# A Minibinder Against a Spiroplasma SGNH/GDSL Hydrolase

The target is an SGNH/GDSL hydrolase family protein from Spiroplasma, possibly a single domain of it.

Target sequence: MKSLIKQHSDFYNDDLVFINIGTNDLMWIIDHNITDIDNAINKIINKLDEDLTELINKNIKKIVITNIADMGLIPNYKETINQQPMTNLVNKFNLKLTEEIKKANKNFEKTNIKEYDVFSKFNKLFEQFKNRGSQYQDSNASKIDINTLRTCLKSFRE

The starting design, a helical minibinder of 66 residues: MTDKEKLQYFLEYFIDFISSPPDENGESPLEYFVRTGEVDMPDLSDEEQEFLEEFRDFLLEYYKEN

The two are predicted to dock like this:
């Protein structure tokens, strides 16, 4: 897997670096029925720590890290036996991510690392559409190719 | 397609969008979005547009603080 740092190797020192990691790793965990969840999450978090250290060594001062939205709600898992396992895994990962960001901010005082709570923001968006659906008239919905969407999910970890 | 299904596809697009690598000029879709406020997504609902506007506002405020 390519790291986010390779994607952003041309950063200016004053740039805002944006990081989203773990999406493909969590899908792999669920799809392959990995049982040692804590170890699998720790491997992802350790990779994040390596990436943060490298960015900080390059004098990057501004970093935003997103957490992961509830992937139990995406087509791959929604209304399958893996929906609740995926939601549980995402919640557990997001808790560990928040802990790691707090540790990193203590360890790297020159760098301001901030978390953006995509999980909560997307749940809000989901509930807004669900509440609208109680009075629903779907005359403007766009068609989306489900096969295309599943392909996109496989590429998100970079 | 239900509104619920549309939202799930928006999530996948958003994740792909924020993870996309820089183009040949060195600017990623995310960097372009932060700079201009524009995304290449068709048929955004008002709620989806608000989600993106809140995200951009968060990034801009964070950038200004430093």
């Amino acid at each position: 897997m390519k790291s986010l740092i390779k994607q952003h190797s041309d950063f200016y020192n004053d740039d805002l670096v944006f990081i989203n990691i773990g999406t493909n790793d969590l899908m792999w965990i669920i799809d392959h029925n990995i049982t040692d969840i804590d170890n699998a999450i720790n491997k992802i978090i350790n990779k994040l720590d390596e990436d943060l250290t490298e960015l900080i060594n390059k004098n990057i001062k501004k970093i935003v890290i997103t957490n992961i939205a509830d992937m139990g709600l995406i087509p791959n898992y929604k209304e399958t036996i893996n929906q609740q396992p995926m939601t549980n895994l995402v919640n557990k990962f997001n808790l560990k991510l928040t802990e790691e960001i707090k540790k990193a901010n203590k360890n790297f005082e020159k760098t301001n690392i901030k978390e953006y709570d995509v999980f909560s923001k997307f749940n809000k968006l989901f509930e807004q559409f669900k509440n609208r659906g109680s009075q629903y008239q779907d005359s403007n919905a766009s068609k989306i190719d489900i096969n295309t969407l599943r392909t996109c999910l496989k590429s998100f970890r970079e | 397609m239900t509104d619920k299904e549309k939202l799930q596809y928006f999530l996948e697009y958003f994740i792909d969008f924020i993870s996309s690598p820089p183009d040949e000029n060195g600017e990623s879709p995310l960097e372009y979005f932060v700079r201009t406020g524009e995304v290449d997504m068709p048929d955004l609902s008002d709620e989806e547009q608000e989600f993106l506007e809140e995200f951009r506002d968060f990034l801009l405020e964070y950038y200004k603080e430093n």

The site spans a hydrophobic helical face (target V118, F122, L125, F126 and F129), a neighboring stretch around I74 and P75, and strands carrying L16, F18, V64 and Y116. Charged residues, including target K62, K121 and R132, line its edges. The binder engages it mainly through helices 1 and 3.

All structures and outcomes here are computed, not measured. Each trial makes replacements in the template, the best design so far, and is compared with it.

## Polar and peripheral positions of helix 1

In trial 1, K6N ranks level with the template and is not kept. Neither lysine nor asparagine holds a steady contact with the target, which probably explains the tolerance. The pose shifts and binder N66 gains hydrogen bonds to target K62 and N112, without net benefit.

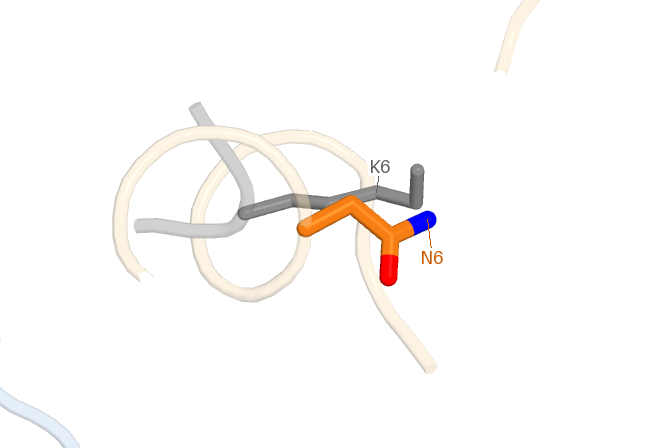
K6N, with the old binder laid onto the new pose and no target residue near enough to draw; close-ups show old side chains in gray, new ones in orange and target residues in blue. Dashes in these pictures mark polar contacts in a single prediction; some don't hold up in repeat predictions, and the text doesn't count them.

E12N, in trial 2, is predicted to be neutral. The glutamate lies against target I74, L153 and F156, whereas the asparagine meets I144 in a shifted pose. Neither polar side chain is a natural match for such hydrophobic neighbors, and the template stays.

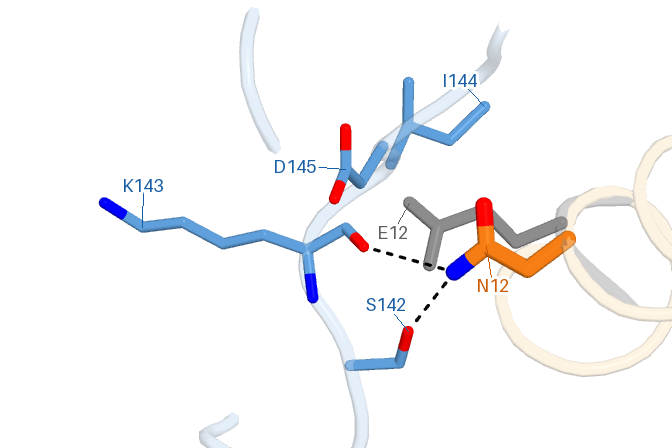
E12N beside target S142, K143, I144 and D145, with the old binder laid onto the new pose.

Trial 3 tests Y9E, which scores about the same as the template. The tyrosine only grazes target I144 and L149, and the glutamate grazes I144. The position seems too peripheral for the added charge to matter, and the replacement is dropped.

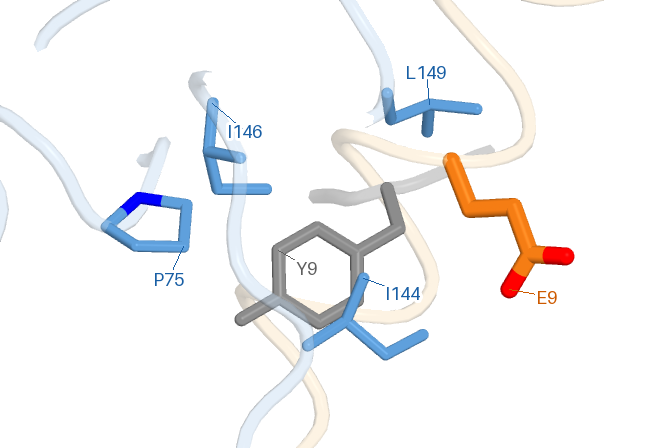
Y9E with target P75, I144, I146 and L149.

D16N leaves the ranking essentially unchanged in trial 4 and is also set aside. The aspartate rests on target F156, while its uncharged counterpart hardly reaches C152. As the pose moves, the salt bridge from binder D3 to target R132 disappears and another forms between binder E65 and target K114, perhaps in compensation.

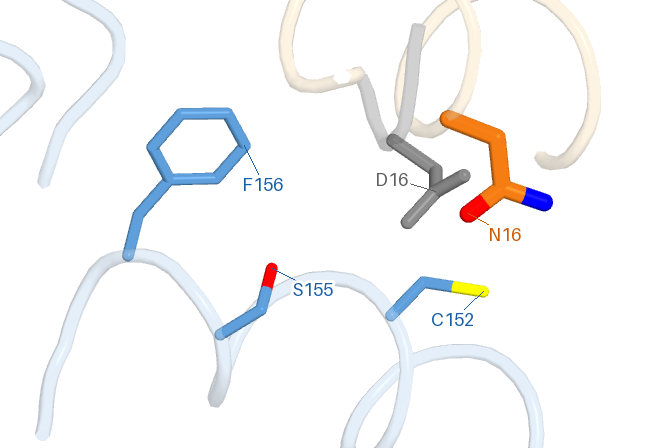
D16N with target C152, S155 and F156.

## The flanking helices and the target's strands

Trial 5 combines I15V+Y62W, and the predicted effect is neutral. The shorter valine loses contact with target F156. Tryptophan still covers target L16, V64, N112 and K114 but lacks the tyrosine's hydrogen bonds to the backbone of I63 and N112, which therefore appear dispensable. The template is unchanged.

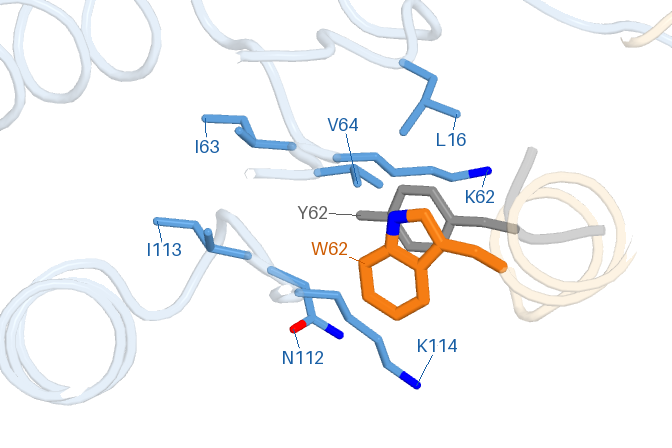
Y62W with target L16, V64, N112, K114 and neighboring residues.

Y9F+Y62L, in trial 6, likewise ranks alongside the template and is not adopted. F9 has no steady partner. L62 retains packing against target L16, V64 and K114 and makes a backbone hydrogen bond to K62. Together with the tryptophan variant, this suggests that position 62 needs hydrophobic coverage more than a particular ring.

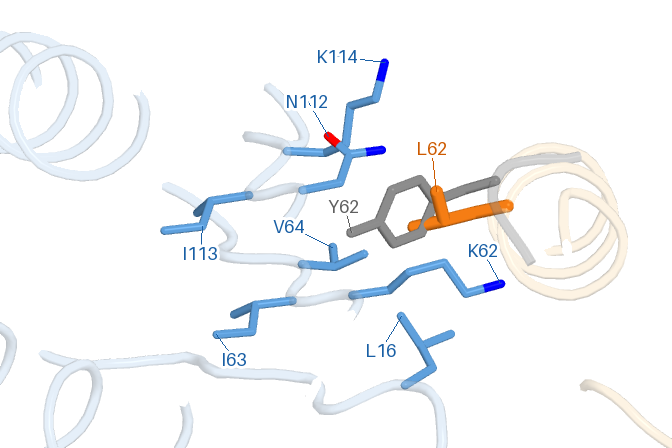
Y62L with target L16, K62, V64, K114 and neighboring residues.

In trial 7, F10I+F55Y scores far below the template and is discarded. Binder F10 ordinarily lies on target F122 and L125, and binder F55 on target F18 and Y116. The variant has no reliable pose to inspect. A β-branched isoleucine might fit poorly, or the new hydroxyl might be buried without a partner, but the trial cannot separate these possibilities.

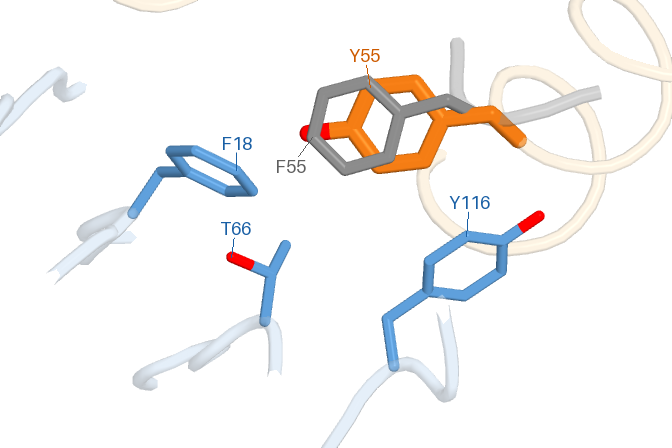
F55Y with target F18, T66 and Y116.

K4R+S19A is predicted to be neutral in trial 8, so the template stands. Arginine preserves the salt bridge to target E79 and the unfavorable proximity to K78, while its packing moves from F126 to L73, P75 and K78. Alanine gives up only the serine's faint contact with target Q7 and N20.

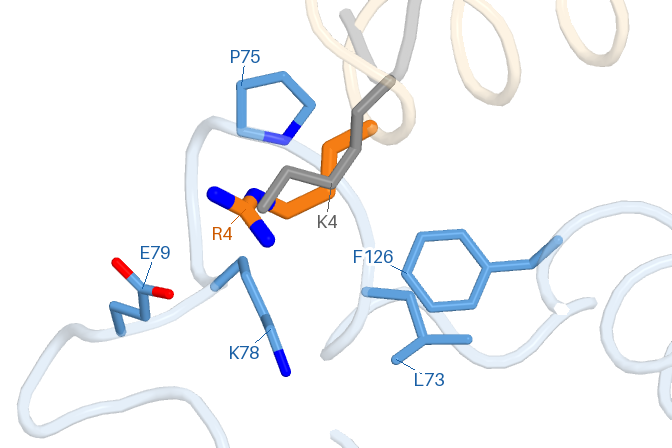
K4R with target L73, P75, K78, E79 and F126.

Trial 9, I18V, ranks neither higher nor lower and is not retained. With a methylene group removed, the side chain loses target N20 but still reaches target F18. That remaining hydrophobic contact may be sufficient.

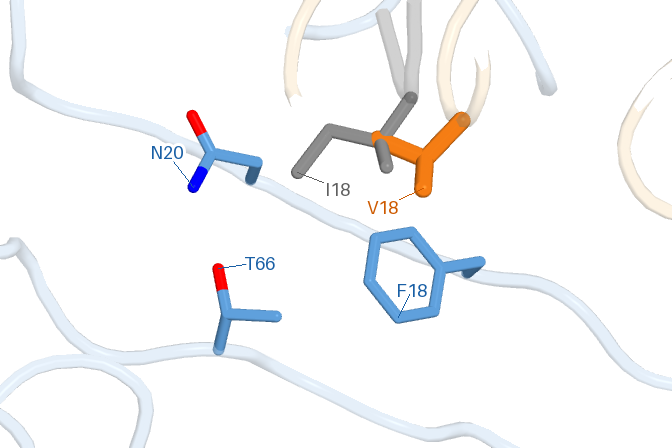
I18V with target F18, N20 and T66.

## The helical face around target F122

F51D, in trial 10, is predicted to destabilize the complex severely and is rejected. The phenylalanine lies across target F122, L125 and K121, and no dependable pose emerges with aspartate. The likely cost is twofold: a broad nonpolar contact is removed, and a carboxylate is placed where it would have to shed water.

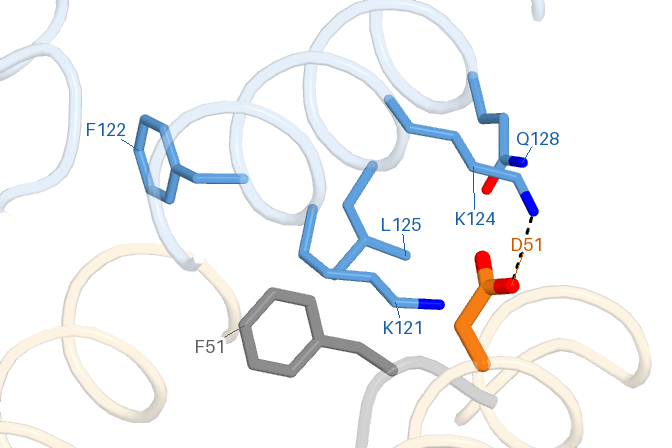
F51D with target K121, F122, K124, L125 and Q128.

Trial 11 pairs I15K+E54D, which ranks lower and is dropped. In the template, I15 touches target F156 and E54 forms salt bridges with target K121 and K124. The variant's placement is uncertain. Lysine may suit the aromatic neighbor poorly, or the shorter aspartate may fall short of the target's lysines; neither is tested alone.

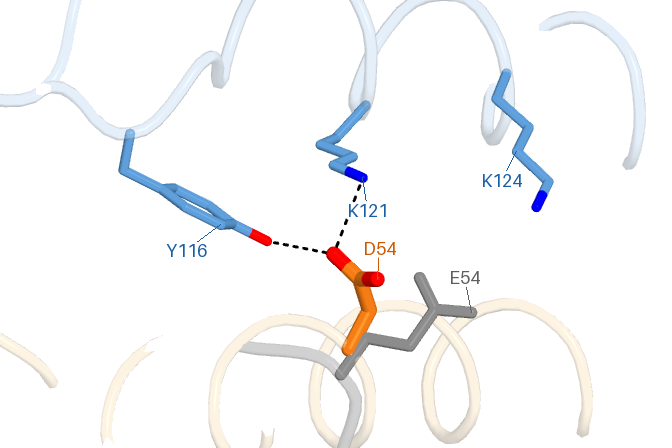
E54D with target Y116, K121 and K124.

For K4R+L11D, in trial 12, the predicted effect is negative, and the template remains. R4 again pairs with target E79. Leucine at position 11 fits against target A69, I74 and F122, whereas aspartate keeps only F122. Since K4R was tolerated alongside S19A, the charge introduced among hydrophobic residues is the likelier cause.

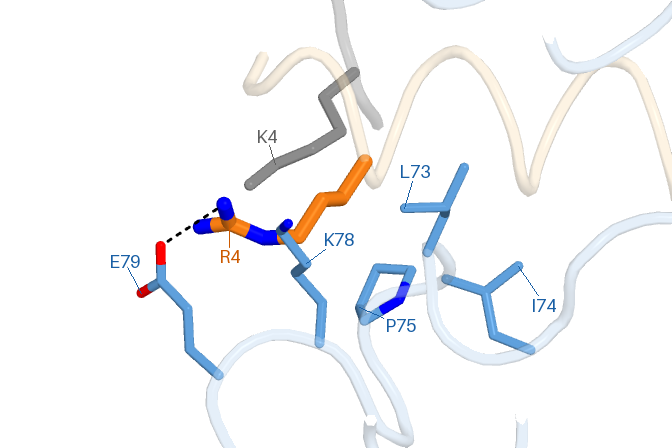
K4R with target L73, I74, P75, K78 and E79, with the old binder laid onto the new pose.

M41I+F51N scores far below the template in trial 13 and is not kept. Binder M41 sits in a loop without steady target contact, and the variant gives no credible pose. A contribution from M41I cannot be excluded, but the resemblance to F51D suggests that even an uncharged polar residue cannot replace the ring on target F122 and L125.

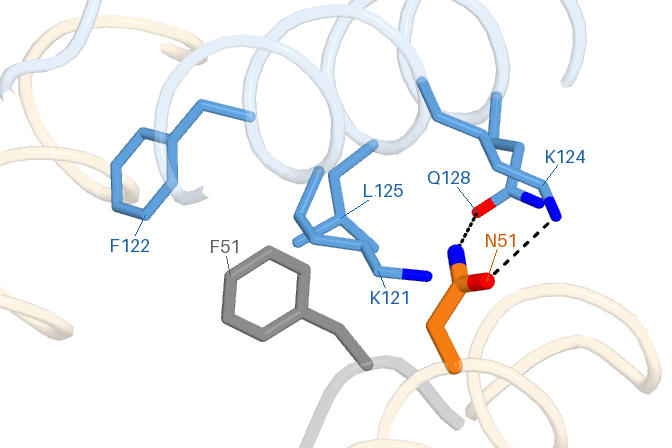
F51N with target K121, F122, K124, L125 and Q128.

## Between the helical face, the loops and the strands

In trial 14, F14Y is predicted to be beneficial and becomes the template. Both rings rest on target V118, and the hydroxyl has no identified partner, so local contacts do not explain the gain. The shifted pose may contribute: binder L11 reaches target L73, I15 reaches target M71, and S19 hydrogen-bonds to target N20. Other contacts are lost, including the salt bridge from binder E54 to target K121.

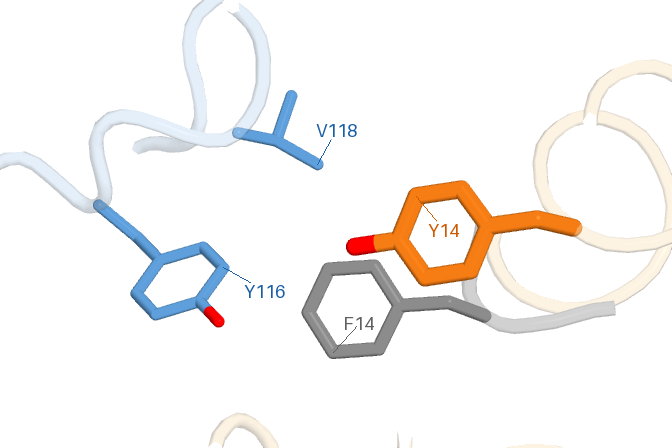
F14Y with target Y116 and V118.

Y9M, in trial 15, scores on a par with the new template and is not carried forward. The tyrosine now touches target P75, while methionine finds no steady partner. As with the glutamate and phenylalanine variants, this position appears to contribute little.

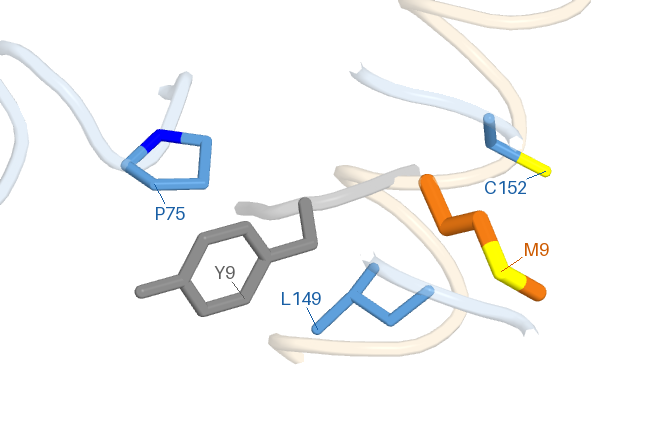
Y9M with target P75, L149 and C152.

Trial 16 introduces L59I, which is predicted to be deleterious and is discarded. Leucine packs against target F18 and V64, but its isomer only brushes L16 and L153 in an altered pose. Shape seems to matter as well as hydrophobicity: branching next to the backbone may keep the side chain from settling onto the strands.

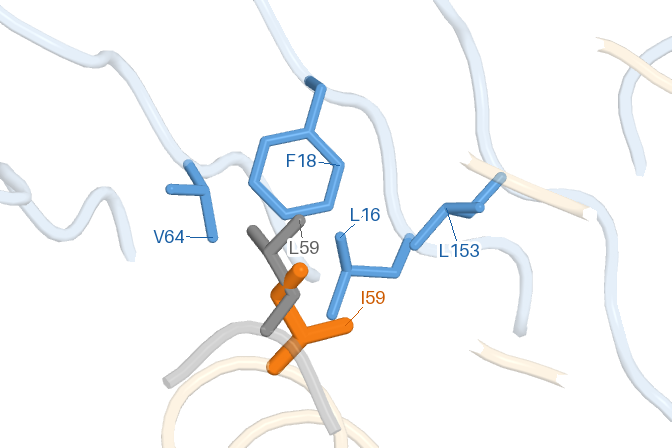
L59I with target L16, F18, V64 and L153.

E12L+Y63K ranks higher in trial 17, and both replacements enter the template. Where the glutamate only skims target I74, P75 and N76, leucine packs against I74 and P75, a plausible hydrophobic match. K63 gives up the tyrosine's packing on target L16 and K62 but keeps the backbone hydrogen bond to K62. The pose also shifts, bringing binder K6, Y13 and D16 onto target Y136, I144 and L149, respectively. The credit cannot be assigned to either replacement alone.

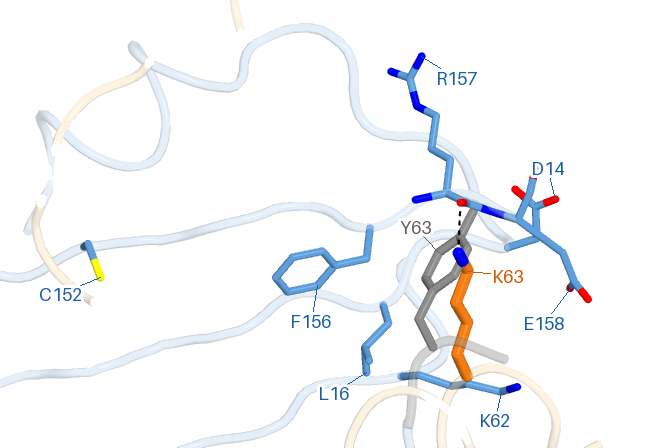
Y63K with target D14, L16, K62, F156, E158 and neighboring residues.

In trial 18, F55L is predicted to stabilize the complex and is adopted. Leucine relinquishes target F18 and T66 but preserves both the packing and the backbone hydrogen bond with Y116. Binder L59 now reaches target F18, F51 reaches target V118, and S19 regains its hydrogen bond to target N20. The smaller side chain may allow its neighbors to sit more closely.

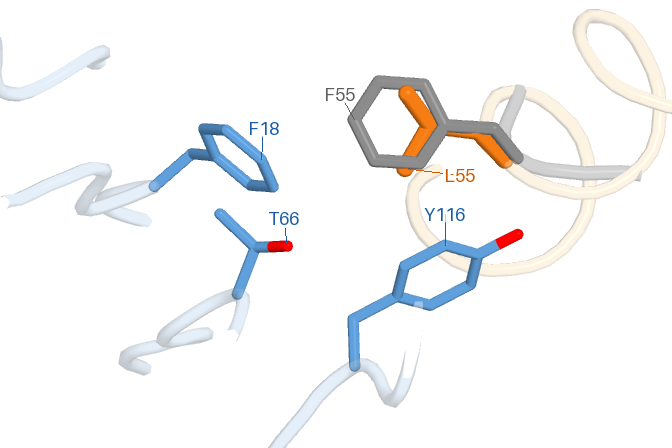
F55L with target F18, T66 and Y116.

## The assembled interface

The best design carries E12L+F14Y+F55L+Y63K. It ranks far above the starting design, and its interface is predicted with confidence.

Final sequence: MTDKEKLQYFLLYYIDFISSPPDENGESPLEYFVRTGEVDMPDLSDEEQEFLEELRDFLLEYKKEN

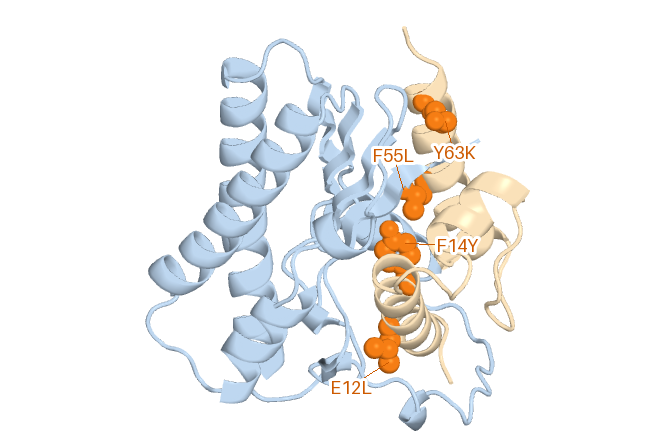
The final complex, with the target in pale blue, the binder in pale orange and side chains that differ from the start as orange spheres.

The predictions favor a continuous hydrophobic surface against the target's helical face. Binder F51 has the clearest support, calling for a large nonpolar side chain over target F122 and L125. Binder L7 and F10 share that face, and L11 links it to target I74, although none of these is tested in isolation. Tyrosine is preferred to phenylalanine at position 14, beside target V118.

On the target's strands, the predictions favor fit over bulk: leucine rather than phenylalanine at binder position 55, and leucine rather than isoleucine at 59. Position 62 accepts aromatic or aliphatic coverage of target L16 and V64. L12, against target I74 and P75, and K63 are favored as a pair. Modelled salt bridges from binder D3 and E47 to target R132, E54 to target K121 and E65 to target K114 border the interface, while positions 6, 9 and 16 tolerate the replacements tried.

The choices to avoid, on these predictions, are small polar or acidic residues at binder position 51, isoleucine at 59 and probably a charge at 11. The combinations F10I+F55Y and I15K+E54D are also disfavored, with the responsible replacement in each unresolved.